Target, a three-helix bundle dimerization domain-containing protein from Rhodococcus: MTDNVPITARVPRRPPGEDEMLQIELVVARLVACFPAVASTDIDIAVRTAEKRFADAKIRAFVPLLIERAARRDLGDGFHAPRTERA

Starting nanobody (VHH), numbered sequentially along the chain: QVQLVESGGGLVQAGGTLKLSCAASGSGFIIVAMAWYRQAPGKQRELVASIFLTGRINYADSVKGRFTISKDNAENTLYLRMNSLKPEDTAVYYCKASVLMNGGLYEYWGQGTQVTVSS

Here is the predicted structure of the unmutated complex.
Amino acid sequence: MTDNVPITARVPRRPPGEDEMLQIELVVARLVACFPAVASTDIDIAVRTAEKRFADAKIRAFVPLLIERAARRDLGDGFHAPRTERA
Amino acid sequence: QVQLVESGGGLVQAGGTLKLSCAASGSGFIIVAMAWYRQAPGKQRELVASIFLTGRINYADSVKGRFTISKDNAENTLYLRMNSLKPEDTAVYYCKASVLMNGGLYEYWGQGTQVTVSS
């Protein structure tokens, strides 16, 4: 919603950096759900590897999206040989 | 669908210690982050500490070294141990959970627990 003076309450805006961390953690959660045959440690590795790739980006708004795309590509390419589970 | 219940608040003298708890209940969700916020009278609600799914932790500068956030994943319970309490820590403390459910991100708040630090 708008950042202008709140009409109904003093609802906190998320602190700087907190929002980005939440979005990256949400990426992990989504990947765990999407790749049930892949060990959660391999998913964490893929996300952290992508985080390092974009660590120095100056415009941060797209970083969580870029992390997710890179990690999905790595996981889909068999980067961490997934277990043969679930259809 | 997610319910958060805080406990452990109370009146304590400056320099004292309190431990807050927040029990999360419900099903069908993944907790992506949990956090403690506080709100003193006439002030904005502010982040105190947060802990994330992967175990990453943030603290507000004003509480670093004095407060410790932790969680028990088996019990879905969030804790805040507050040491070296100061009168300026007086506030209502709220538990927040950020959860992934049905592909969307949802935030839930507890009712709050009062912490009062007397000089």

All structures and binding effects here are model predictions, and experiments could show something different.

## Round 1: positions 50 and 52

The S50D/F52V mutant is classified as strongly affinity-reducing in the prediction. In the starting binder's CDR2, Ser50 hydrogen-bonds to target Glu18, while Phe52 lies across Glu18, Met21, Leu22 and Glu25 on a target helix. The mutant has no reliable binding pose. Aspartate would put a negative charge beside Glu18, and valine covers much less of the helix, so either substitution could be responsible. The starting design remains the running best.

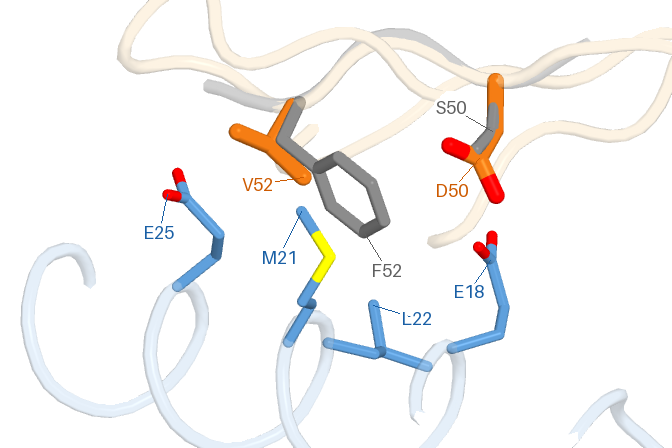
S50D and F52V, superimposed on the earlier pose near target Glu18, Met21, Leu22 and Glu25, with old side chains gray, new ones orange and target residues blue. In every panel, a dashed line is a polar contact in that particular model; the text follows the consensus of the predictions, so the two can differ.

## Round 2: positions 30 and 52

Introducing I30F and F52P into the binder sharply lowers its predicted affinity. Binder Ile30, in CDR1, only grazes target Ala29, whereas Phe52 is central to the interface. No dependable pose emerges. Proline removes the aromatic surface and constrains the CDR2 backbone, a plausible cause, although the bulkier Phe30 may contribute. Both are dropped.

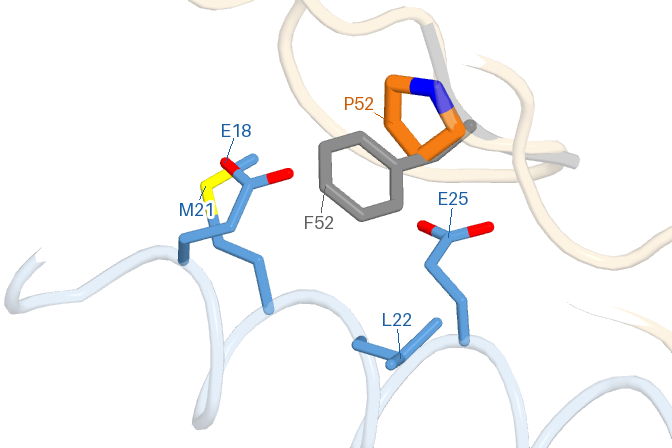
F52P, superimposed on the earlier pose beside target Glu18, Met21, Leu22 and Glu25.

## Round 3: positions 30, 52 and 107

The sequence containing I30T, F52I and E107R is predicted to bind far more loosely. It cannot be placed on the target with confidence. Isoleucine keeps position 52 hydrophobic but lacks the broad, flat ring. In CDR3, Glu107 forms a salt bridge with target Arg14, and arginine would turn that attraction into repulsion. With Ile30 also replaced, the causes cannot be separated, and none of the three is kept.

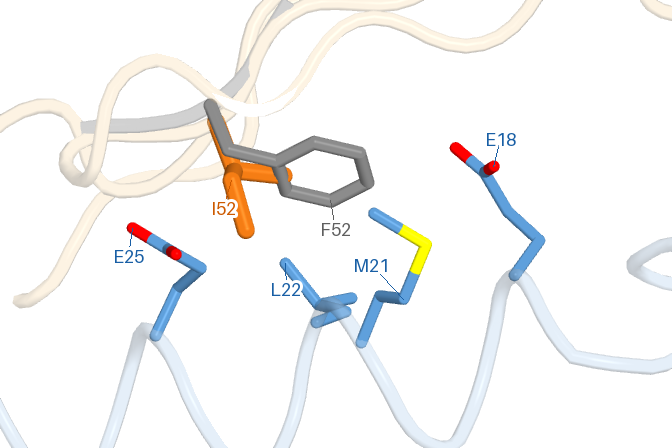
F52I, superimposed on the earlier pose, with target Glu18, Met21, Leu22 and Glu25.

## Round 4: positions 53 and 98

For L53S with S98N, the computed effect on binding is very unfavorable. Binder Leu53, in CDR2, hydrogen-bonds through its backbone to target Glu25 and rests its side chain on Val28 and Ala29. Ser98, in CDR3, just brushes target Leu22. The variant yields no trustworthy pose, perhaps because serine is too small and polar to cover the Val28–Ala29 patch. The running best is unchanged.

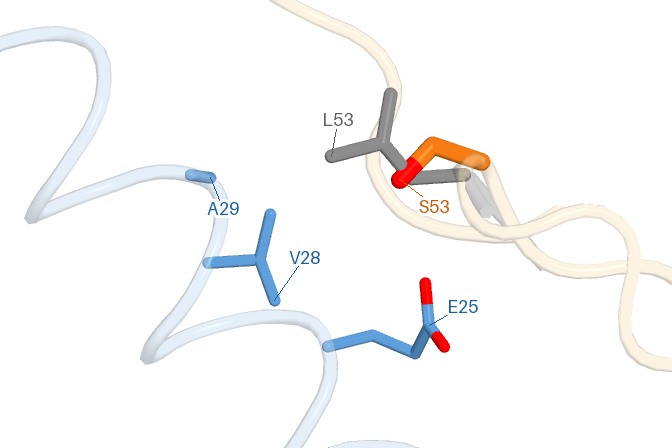
L53S, superimposed on the earlier pose next to target Glu25, Val28 and Ala29.

## Round 5: positions 53 and 54

The L53N/T54H mutant falls in the affinity-reducing class by prediction. The original Thr54, in CDR2, hydrogen-bonds to target Glu25 through both backbone and side chain, and packs against Glu25 and Val28. Asn53 and His54 preserve the hydrogen bonds, but neither covers Val28, and the contact with Ala29 goes too.

The pose shifts, costing binder Val32 its contact with Leu26, Arg56 its salt bridge to Glu25, and Asn58 its contact with Met21. This suggests that the hydrogen bonds need nonpolar packing alongside them. The pair is set aside.

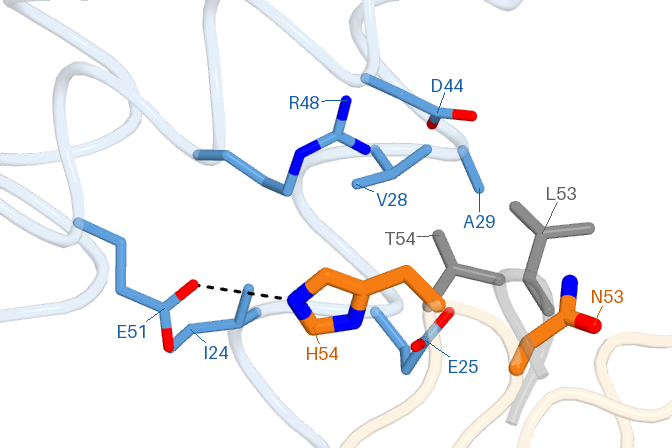
L53N and T54H among target residues including Glu25, Val28 and Ala29.

## Round 6: positions 52 and 105

Putting F52K and L105V into the binder greatly weakens its expected affinity. No reliable complex is found. Lysine could in principle pair with target Glu18 or Glu25, but it is a poor replacement for a ring lying on Met21 and Leu22. Valine also shortens the CDR3 side chain that reaches target Leu26. Lost hydrophobic contact at either site may explain the result, and neither substitution is retained.

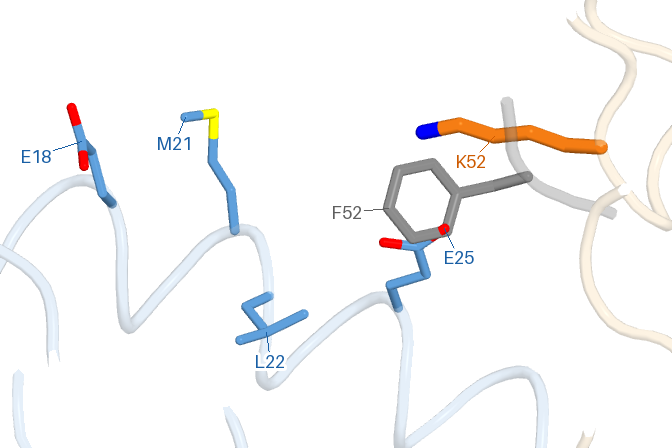
F52K with target Glu18, Met21, Leu22 and Glu25.

## Round 7: positions 30 and 54

With I30L and T54I, the sequence is modelled as binding much less tightly. Its placement on the target is uncertain. The first substitution is a conservative one at the edge of the interface. The second removes the hydroxyl that bonds to target Glu25 and adds bulk beside that carboxylate, making it the likelier cause. The starting design is still the running best.

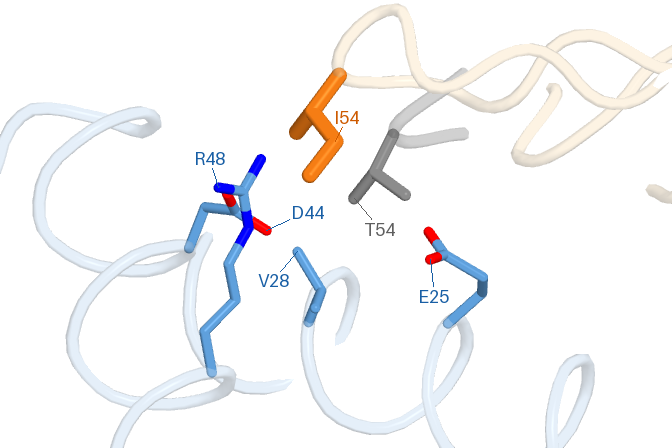
T54I near target Glu25, Val28, Asp44 and Arg48.

## Round 8: positions 32 and 57

The predicted effect of V32I with I57F on binding is favorable. Binder Val32, in CDR1, packs against target Glu25 and Leu26. Isoleucine, one carbon larger, keeps both and also reaches Leu22. Position 57 in CDR2 goes from no stable contact to a light touch on target Met21.

The pose shifts, and binder Phe52 loses its packing on Glu18, as does Leu100 on Ala29 and Arg30. Fuller coverage of the target's two leucines may outweigh those losses, though neither substitution is tested alone. This variant becomes the running best.

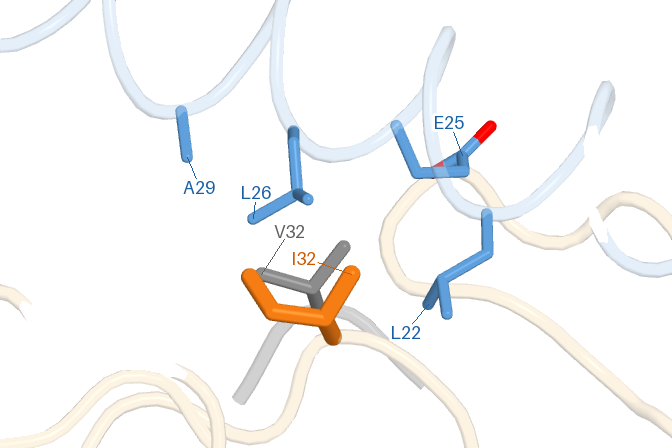
V32I beside target Leu22, Glu25, Leu26 and Ala29.

## Round 9: positions 29, 33 and 100

The F29Y/A33S/L100F mutant is predicted to be affinity-enhancing. In the running best, Leu100 of CDR3 makes only a glancing contact with target Ala29. Phe100 instead lies against Leu26 and Arg30, whose aliphatic carbons suit an aromatic ring. In CDR1, position 29 still has no lasting target contact, and position 33 still only skims Leu22.

As the pose adjusts, binder Phe52 regains Glu18 and Ser98 settles against Leu22, while Leu47 loses Glu18 and Leu105 loses Leu26. Phe100 offers the most visible explanation, but the gain belongs to the set. All three enter the running best.

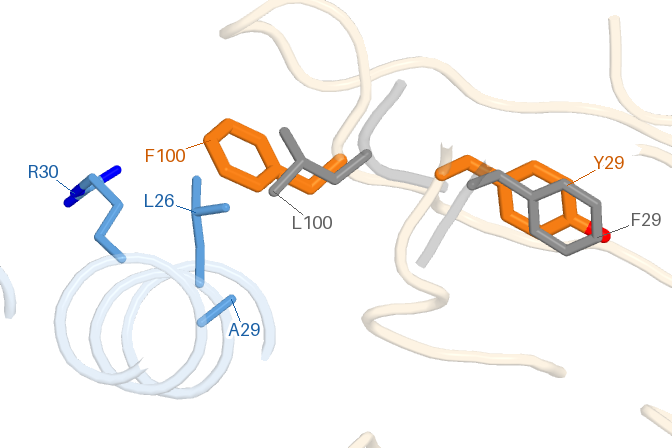
L100F and F29Y, with target Leu26, Ala29 and Arg30.

## Round 10: positions 32 and 53

Introducing I32V and L53P lowers the binder's computed affinity by a wide margin. No convincing pose remains. Valine at 32 is compatible with the starting complex, so suspicion falls mainly on proline. It has no backbone NH and restricts the loop's shape, which could disrupt the backbone bond from position 53 to target Glu25 as well as its packing on Ala29. Both are discarded.

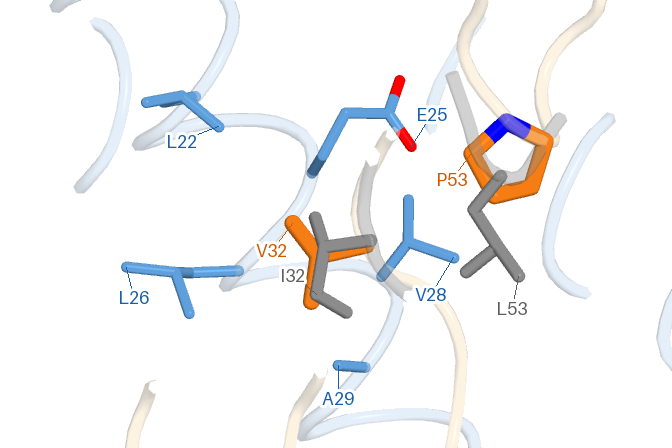
I32V and L53P near target Leu22, Glu25, Leu26, Val28 and Ala29.

## Round 11: positions 32 and 33

The sequence carrying I32V and S33G is expected to bind about as tightly as the running best. Val32 here reaches the same target residues as isoleucine, namely Leu22, Glu25 and Leu26, and Gly33 grazes Leu22 as serine does. Binder Leu47, Phe100 and Leu105 pick up contacts with Glu18, Ala29 and Leu26, respectively, without a clear benefit. Isoleucine at 32 thus appears dispensable in this setting. The running best keeps Ile32 and Ser33.

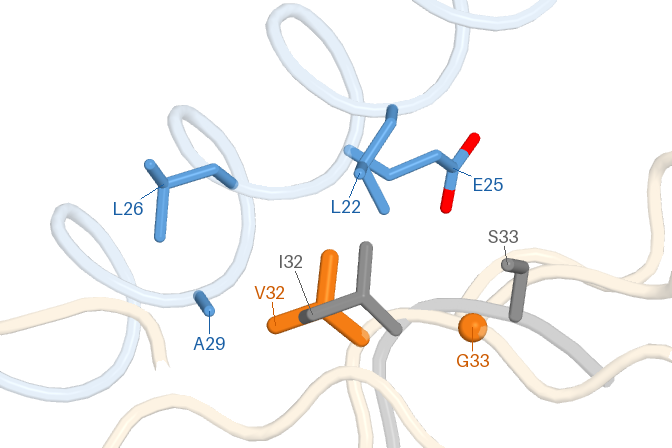
I32V and S33G by target Leu22, Glu25, Leu26 and Ala29.

## Round 12: positions 96 and 101

For K96R with M101R, the modelled effect on binding is favorable. Both positions are in CDR3. Arg96, like the lysine before it, sits near the similarly charged target Arg14, and position 101 makes no persistent contact with either side chain. The new interaction is elsewhere, a hydrogen bond from binder Ser98 to Arg14. A subtle rearrangement of the loop is possible, but the substituted residues' own contacts do not explain the gain. Both are carried into the running best.

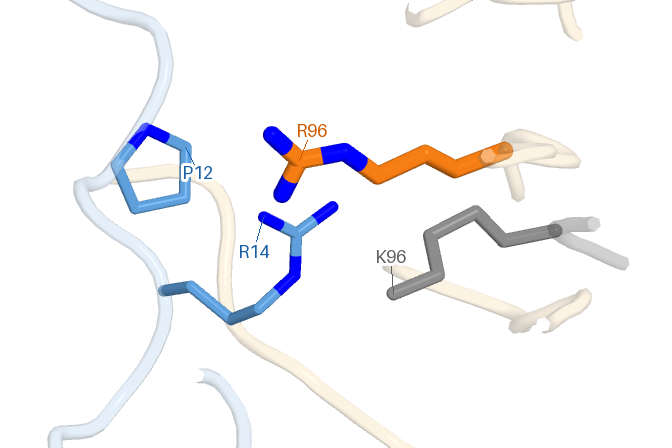
K96R with target Pro12 and Arg14.

## Round 13: positions 54 and 98

The prediction classes the T54K/S98M mutant as strongly affinity-reducing. Binder Thr54 hydrogen-bonds to target Glu25, and Ser98 now does so to Arg14. With both hydroxyls gone, the binder adopts a different pose, with Lys54 against target Thr41 and Met98 against Glu25. The long side chains probably fit poorly where short polar ones hold the original orientation. Neither is adopted.

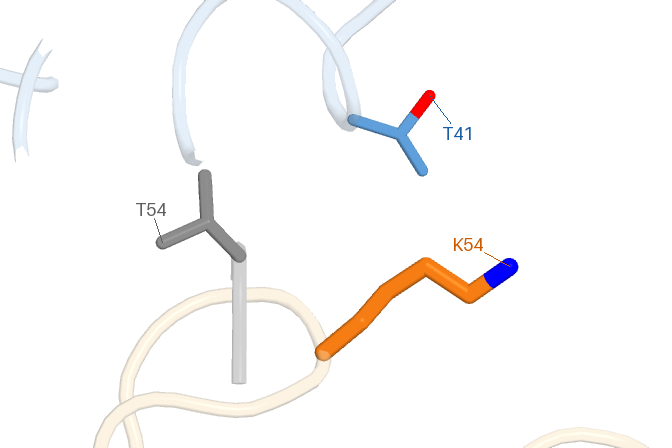
T54K and target Thr41, with the two binders superimposed.

## Round 14: positions 32 and 52

Adding I32Y and F52Y to the binder causes a large drop in predicted affinity. The model finds no secure pose. Ile32 and Phe52 both lie on target Leu22 and Glu25, so the substitutions add bulk to the same stretch of helix. A ring at 32 may crowd the site, or the extra hydroxyl at 52 may lack room. The running best stands.

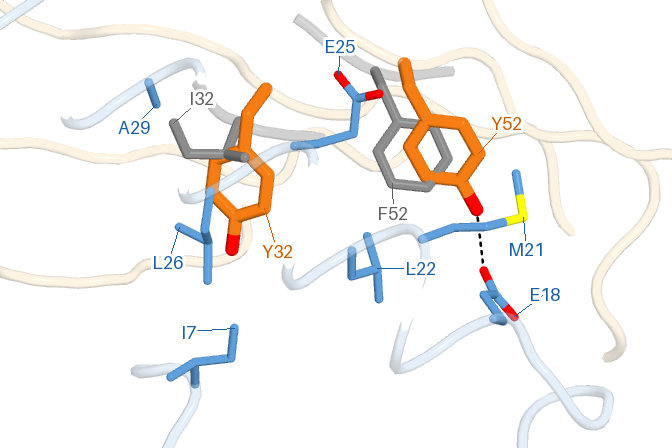
I32Y and F52Y with target residues including Glu18, Met21, Leu22, Glu25 and Leu26.

## Round 15: positions 53, 54 and 107

The sequence with L53A, T54I and E107R is computed to bind far more weakly. The binder takes up a different pose. Positions 53 and 54 leave target Glu25: Ala53 skims Asp44, while Ile54 packs against Asp44 and Arg48 and makes a backbone hydrogen bond to Arg48. Arg107 contacts target Asp3, replacing the salt bridge to Arg14. These new contacts apparently cannot compensate for the lost anchors, and all three substitutions are dropped.

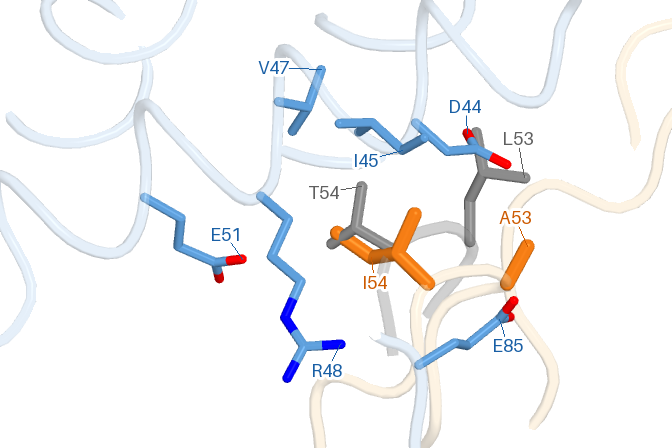
L53A and T54I near target Asp44, Arg48 and Glu51, with the two binders superimposed.

## Round 16: positions 53 and 56

The expected effect of L53R with R56A on binding is highly unfavorable. Binder Arg56, in CDR2, forms salt bridges with target Glu25 and Glu51 and packs against Met21 and Arg48, despite sharing the latter's charge. Alanine can supply no such bridges, while Arg53 would bring a charge to the nonpolar Val28–Ala29 patch. No reliable pose results, and the pair is not kept.

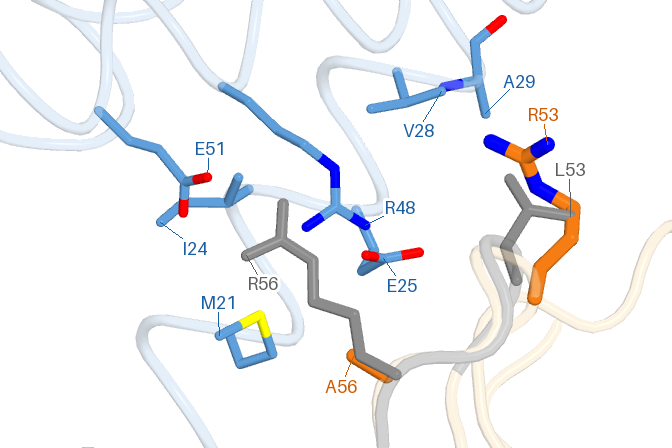
L53R and R56A, superimposed on the earlier pose near target Met21, Glu25, Val28, Ala29 and Glu51.

## Round 17: positions 56 and 105

The R56K/L105F mutant is modelled as severely affinity-reducing. It has no well-defined pose, even though position 56 stays positive. Lysine may be unable to span target Glu25 and Glu51 as arginine's broad guanidinium group does. Alternatively, phenylalanine may be too bulky where binder Leu105 now meets target Leu22. The running best does not change.

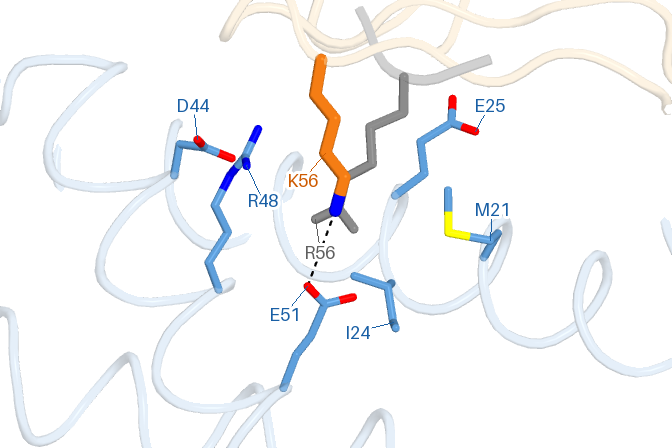
R56K among target residues including Met21, Glu25, Arg48 and Glu51.

## Round 18: positions 32 and 53

Introducing I32T and L53Y is predicted to reduce the binder's affinity steeply. No credible pose is obtained. Threonine resembles the tolerated valine in shape but brings a hydroxyl up to target Leu22 and Leu26. Tyrosine may overfill the space beside Val28 and Ala29. Either could disturb the fit, and both are left out.

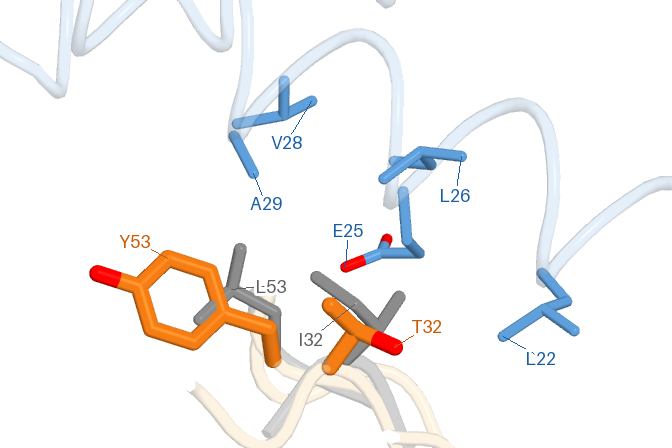
I32T and L53Y, superimposed on the earlier pose with target Leu22, Glu25, Leu26, Val28 and Ala29.

## Round 19: positions 56 and 58

The sequence containing R56F and N58K binds much more loosely in the prediction. In CDR2, Arg56 bridges target Glu25 and Glu51, and Asn58 hydrogen-bonds to Glu18. Neither replacement keeps a steady target contact, although lysine is opposite in charge to Glu18.

The pose shifts: binder Ile32 trades Leu22 and Leu26 for Val28, framework Leu47 loses Pro15, Ser33 bonds to Glu25, and Leu53 meets Asp44. The original polar pairs probably help keep the binder aligned along the helix. Neither substitution is carried forward.

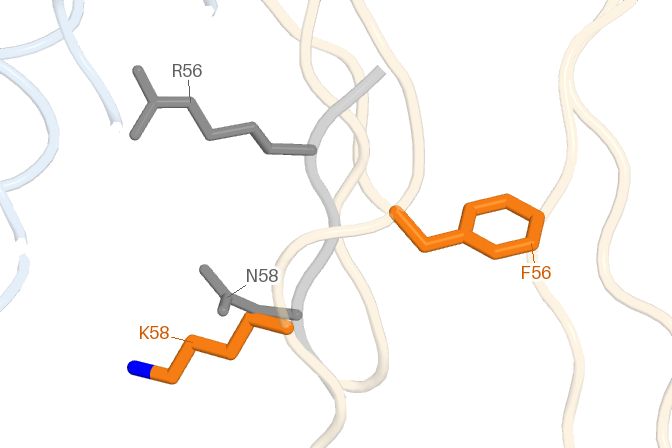
R56F and N58K, with the two binders superimposed and no target residue near enough to draw.

## What the target wants

The best design overall comes from round 12 and carries F29Y, V32I, A33S, I57F, K96R, L100F and M101R. It has a confidently modelled interface and is predicted to bind far better than the starting nanobody.

Final sequence: QVQLVESGGGLVQAGGTLKLSCAASGSGYIIISMAWYRQAPGKQRELVASIFLTGRFNYADSVKGRFTISKDNAENTLYLRMNSLKPEDTAVYYCRASVFRNGGLYEYWGQGTQVTVSS

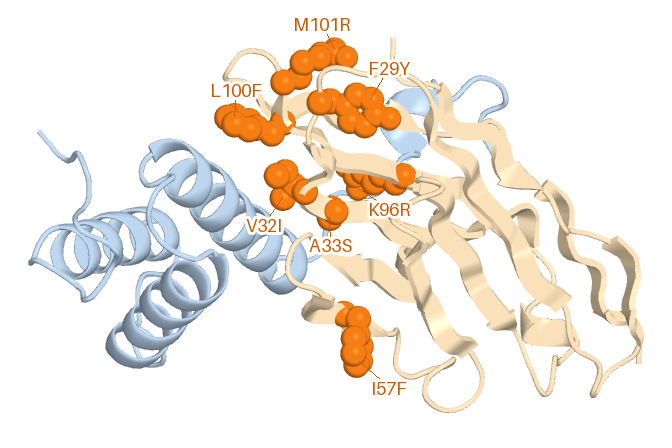
The whole final complex, with the target pale blue, the binder pale orange and side chains that differ from the start as orange spheres.

The predictions favor a binder that covers the target helix from Glu18 to Arg30 with well-fitted hydrophobic side chains and pairs with its glutamates. CDR2 carries most of this. Phe52 lies over Met21 and Leu22, Leu53 covers Val28 and Ala29, and the backbones of 53 and 54 join the Thr54 hydroxyl in bonding to Glu25. Arg56 bridges Glu25 and Glu51, while the small polar Ser50 and Asn58 bond to Glu18.

Around that core, the favored designs have isoleucine or valine at binder position 32, and Phe100 and Leu105 in CDR3, covering target Leu22 and Leu26. On the target's loop, Arg14 is met by the Ser98 hydroxyl and acidic Glu107, while framework Arg45 and Leu47 rest on Pro12 and Pro15.

The predicted gains come from CDR1, CDR3 and the lightly contacting position 57. Every variant that alters position 50, 52, 53, 54, 56 or 58 fares worse, though always with more than one substitution, so individual blame is an inference. The predictions argue against proline in the contacting part of CDR2, polar or oversized residues on the hydrophobic patches, like charges at position 50 facing Glu18 or 107 facing Arg14, and replacing a fitted hydrogen bond or salt bridge on the strength of charge alone.